Side-chain replacements in a minibinder against methylmalonyl-CoA/ethylmalonyl-CoA epimerase

Target epimerase sequence: MSGTALLRLHHVGYAVKTIEPMAEAYVQRYGYELSTGIIHDQLQTAFVQFLKLAEDSAYLEFVAPDGQGSTLTTAARKSGGLNHLCYTVGPLEETIAALGEGGMRLISEPKAAVAFNGRRICWLVGDDPLPIELVERRNDNDRCEPGL

Starting binder sequence: MELSLEEILEEAEEDARDLREALRRHKENGKSIEDLLQKAIYDFGVTDIHPEGDDTFTVVFRNGDHTFTFTIDLDR

All structures and binding changes here were predicted by a model, not measured in the lab.

Predicted binding after R25->T/F44->M was sharply reduced. From the binder's first helix, R25 had lain against target T45 and G69, formed a salt bridge with D66 and hydrogen-bonded to the Q68 backbone, a reach threonine lacks. F44, on the second helix, had rested on target T71. The mutant could not be placed reliably, leaving neither replacement individually to blame. Like any mutant that failed to beat the incumbent, the best design so far, it was discarded.

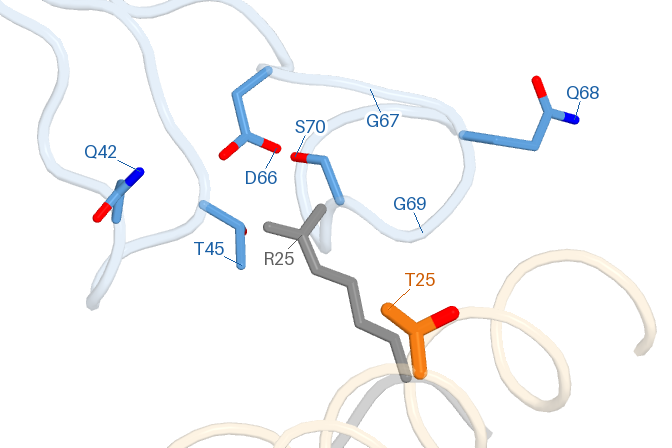
R25->T near target T45, D66, Q68 and G69, with the old side chain gray, the new one orange and target residues blue. Here and below, any dashes link polar atoms that lie close in one sampled model; some don't hold up in repeat predictions, and the text doesn't count them.

Per the model, E21->H/D43->E probably impaired recognition severely. Binder E21, on the first helix, had hydrogen-bonded to target Q68, while D43, on the second, only grazed target T71 and T74. The mutant's position was too uncertain to show what either new side chain did.

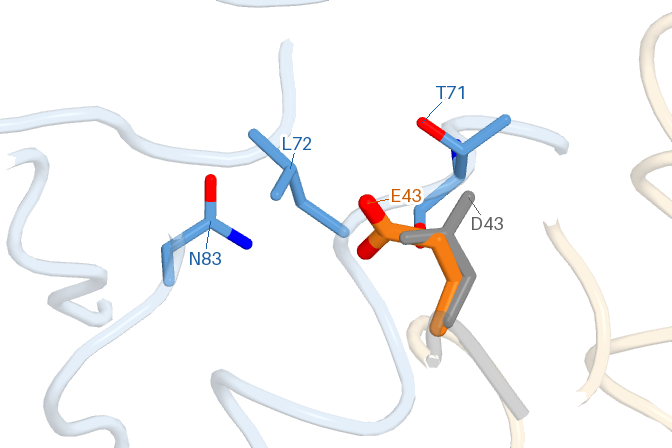
D43->E beside target T71, L72 and N83.

Carrying Q38->T/D43->Q, the binder was predicted to bind worse than the incumbent. Its second helix had set Q38 against target I107, which a short threonine might struggle to reach. Again no dependable arrangement emerged, and removing the charge at binder position 43 could equally have mattered.

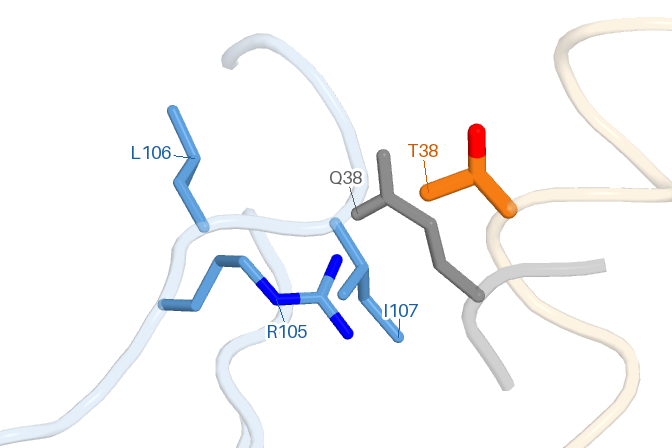
Q38->T beside target R105, L106 and I107.

Modelled binding after F44->I fell steeply, and the binder lacked a well-defined placement. This lone replacement kept the position hydrophobic, so the contact with target T71 presumably depended on the size or flat shape of the phenylalanine ring.

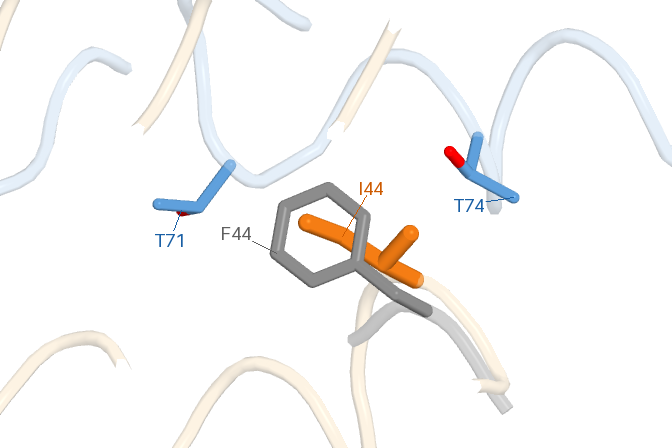
F44->I beside target T71 and T74.

In the model, E14->L/D35->E probably enhanced recognition, and this mutant became the incumbent. On the first helix, L14 still lay against target R77 but gave up the glutamate's salt bridge. On the second, E35 kept its predecessor's contact with target S108 and added a salt bridge to K111, plausibly thanks to its extra methylene. The pair came out ahead even though binder R17 now sat near the like-charged R77 and binder K39 left target W123. Neither replacement was tested alone.

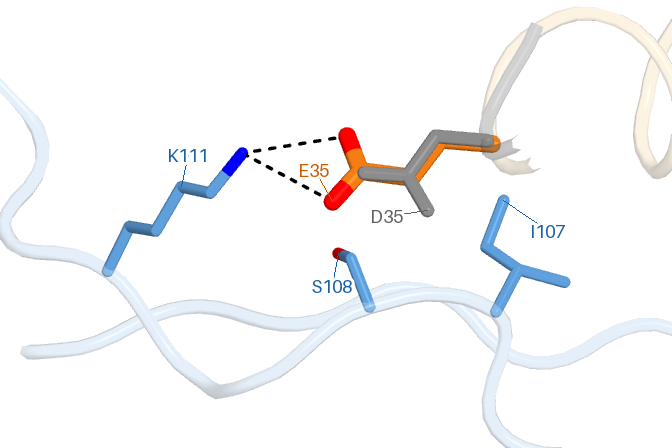
D35->E beside target I107, S108 and K111.

With E21->M/E35->Y, the binder was expected to bind less well than the incumbent. M21 merely brushed target Q68 and G69, losing the hydrogen bond to Q68. Y35 spread across target I107, S108 and W123 but could not form the K111 salt bridge. The added packing apparently did not repay the lost polar interactions.

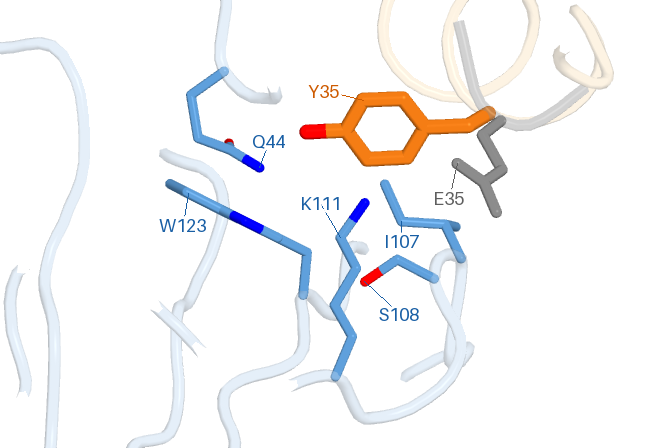
E35->Y among target I107, S108, K111 and W123.

Computed binding after D18->W/D43->I was greatly reduced, with no trustworthy model of the complex. Binder D18, on the first helix, had hydrogen-bonded to target T74 and paired with R77. A bulky, neutral indole seems ill suited to that polar site, although burying or exposing the new isoleucine may also have been costly.

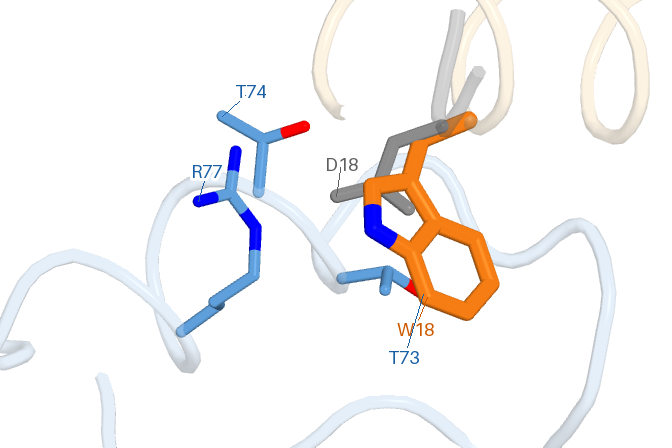
D18->W beside target T73, T74 and R77.

According to the model, K39->M/Y42->F probably left recognition about intact, so the incumbent stayed. The contacts of these second-helix residues nevertheless changed considerably. K39 had lain on target I107 and P131, whereas M39 met T71. Y42 had nestled against target V125, P129, L130 and P131, hydrogen-bonding to the backbone of G126 and D128. Without the hydroxyl, F42 lost those bonds and sat against R105, I107 and V125. The first helix gained packing on target Q68, G69 and T73, suggesting that the binder had shifted into a comparable alternative fit.

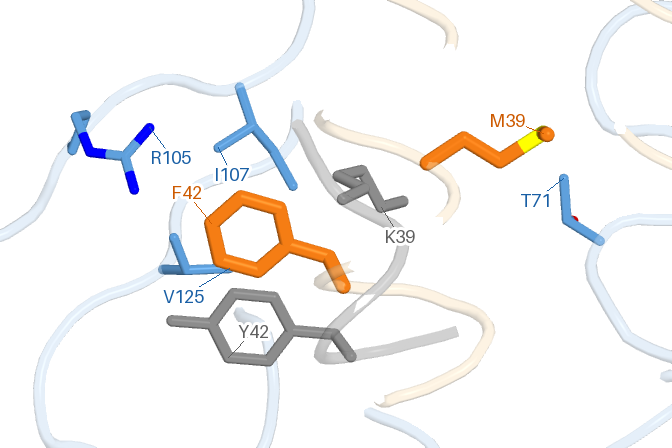
Y42->F and K39->M near target T71, R105, I107 and V125, with the old binder laid onto the new pose.

Carrying A22->T, the binder was predicted to bind far worse than the incumbent. This first-helix alanine had scarcely touched target G69 and S70. Threonine hydrogen-bonded to the backbone of both and pressed against G69 and T71. Those gains do not explain the result, though a branched side chain might crowd the loop or sit poorly in the helix.

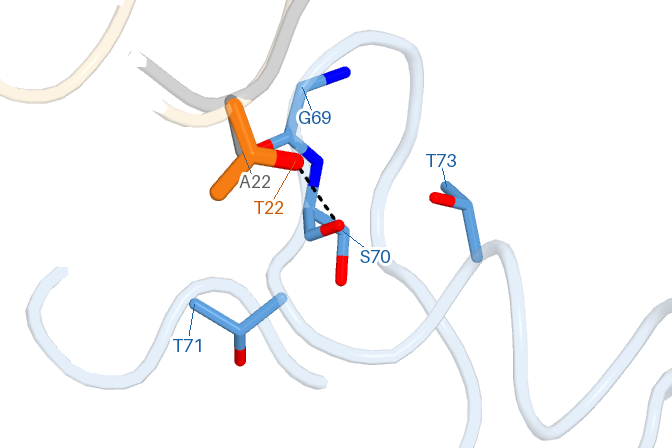
A22->T beside target G69, S70, T71 and T73.

Predicted binding after K31->R improved, making this mutant the incumbent. The lysine, in the loop between the binder's helices, had hydrogen-bonded to the backbone of target L43 in the starting design but by now made only glancing contact. Arginine restored that bond and also lay against L43, probably helped by its longer reach and multiple hydrogen-bond donors. Elsewhere, binder D18 gained packing on target T74, and binder R17 no longer crowded the charge of target R77.

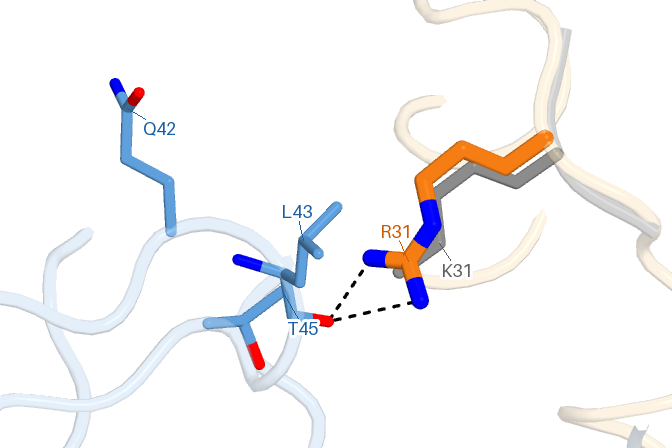
K31->R beside target Q42, L43 and T45.

Per the model, D15->G/R25->L probably weakened recognition greatly. Glycine removed the first helix's salt bridges from D15 to target R77 and K78, and may have loosened the helix itself. L25 retained only the contact with target G69, giving up T45, D66 and Q68. Binder L14 also lost a bond from its backbone to R77, and a new salt bridge from binder E11 to K78 evidently fell short of compensating.

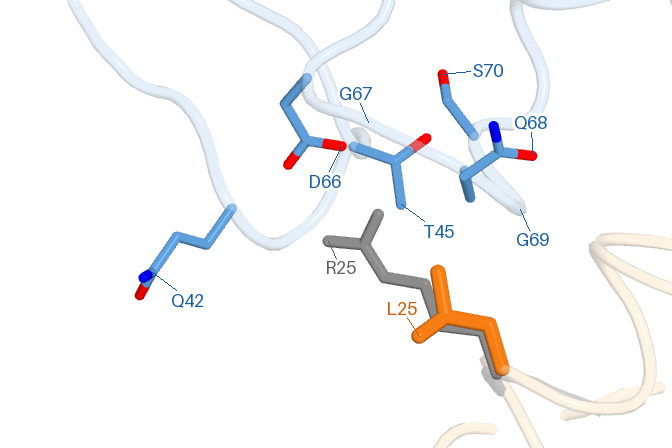
R25->L near target T45, D66, Q68 and G69.

With D15->G/F44->R, the binder was expected to bind much worse than the incumbent. R44 hydrogen-bonded to target T74 and the backbone of S70 and T71, but the ring's packing on T71 was gone, as were the D15 salt bridges. Arginine may also have been unwelcome near the target's basic residues, though its effect cannot be separated from the glycine's.

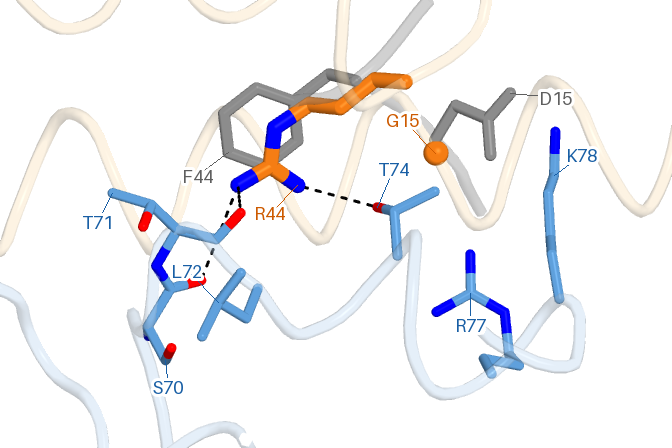
F44->R and D15->G near target S70, T71, T74, R77 and K78.

Modelled binding after Q38->R/D75->N improved, and both replacements passed into a new incumbent. R38 stayed against target I107 and exchanged the glutamine's hydrogen bond to R105 for one to the I107 backbone, while binder K39 regained target W123. N75, near the binder's C terminus, made no consistent contact, just like the aspartate before it. Arginine is therefore the likelier contributor, but it was never isolated.

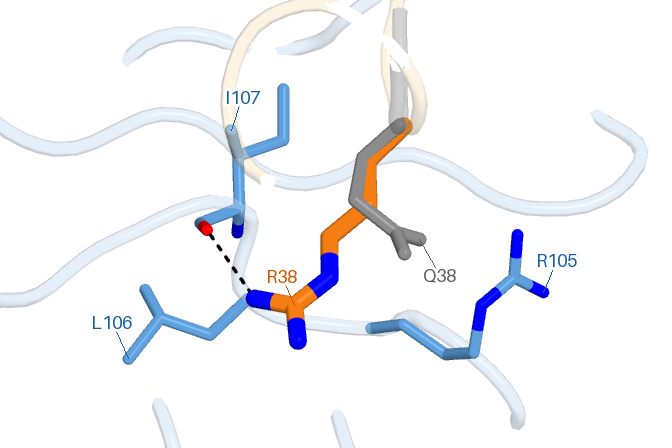
Q38->R beside target R105, L106 and I107.

In the model, R31->I probably impaired recognition. Isoleucine, short and lacking a side-chain donor, lost both the backbone hydrogen bond and the packing at target L43. Binder K39 also slipped off target W123.

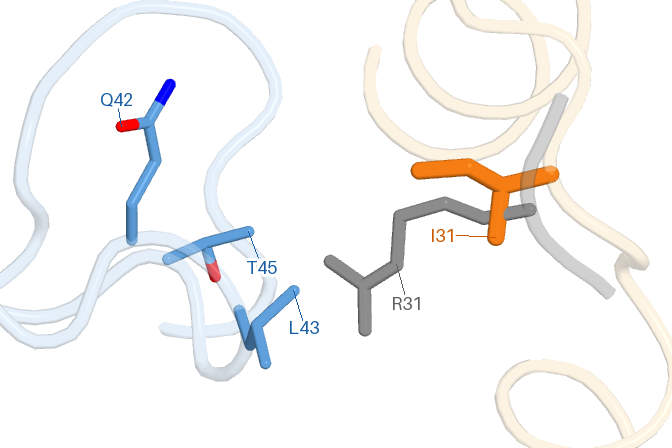
R31->I beside target Q42, L43 and T45.

Carrying R31->F, the binder was predicted to bind far worse than the incumbent. The ring touched target L43 and K111 but could not hydrogen-bond to the L43 backbone. Together with the lysine and isoleucine results, this suggested that the site rewards a long donor over hydrophobic bulk. The contacts do not reveal why phenylalanine fared worse than isoleucine.

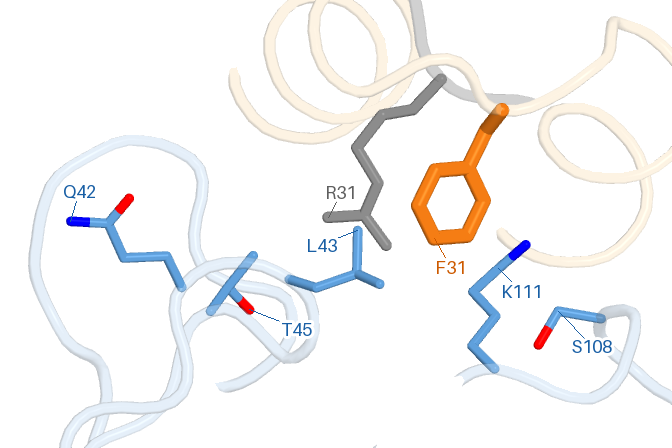
R31->F among target L43, T45, S108 and K111.

Computed binding after D15->Y/D18->T dropped sharply, and the binder's placement became uncertain. The mutant lacked both aspartates that had engaged target T74, R77 and K78, so lost charge complementarity is a reasonable inference.

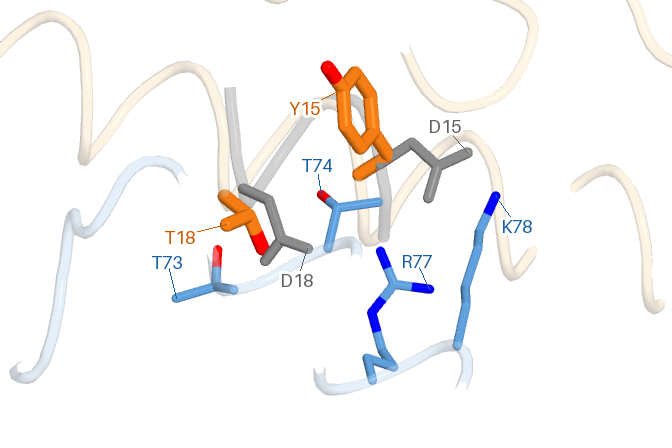
D18->T and D15->Y near target T74, R77 and K78, with the mutant laid onto the earlier design's pose.

The best design overall carried E14->L/K31->R/D35->E/Q38->R/D75->N. It had a confidently modelled interface and was predicted to bind far better than the starting binder.

Final binder sequence: MELSLEEILEEAELDARDLREALRRHKENGRSIEELLRKAIYDFGVTDIHPEGDDTFTVVFRNGDHTFTFTIDLNR

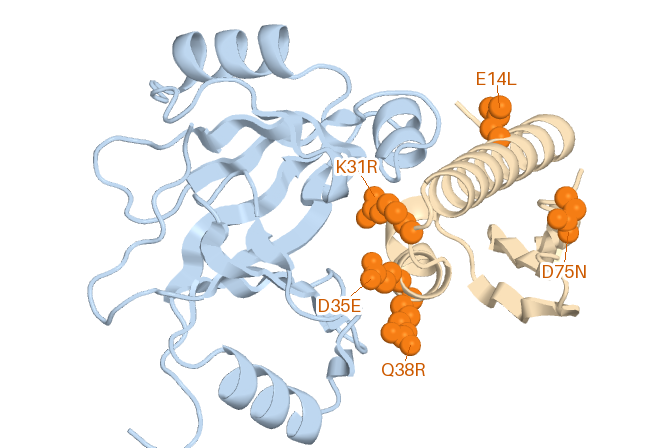
The whole final complex, with the target pale blue, the binder pale orange and side chains that differ from the start as orange spheres.

For this target, the predictions favor a first helix that presents acids at binder positions 11, 15 and 18 to the basic patch of target R77 and K78, with leucine acceptable at 14. Against the target loop from D66 to T71, they favor glutamate at 21, a small residue at 22 and arginine at 25, although only position 22 was tested alone.

In the binder's loop and second helix, they favor arginines at 31 and 38 to reach the backbone of target L43 and I107, glutamate at 35 for target K111, and phenylalanine at 44 on target T71. Binder K39 and Y42 cover the hydrophobic surface around target V125 and P131, though methionine and phenylalanine together did about as well. The predictions argue against removing the aspartates at 15 and 18, putting threonine at 22 or using a hydrophobic residue at 31. Binder D43 is also best left alone, with the caveat that it was only ever replaced alongside another residue.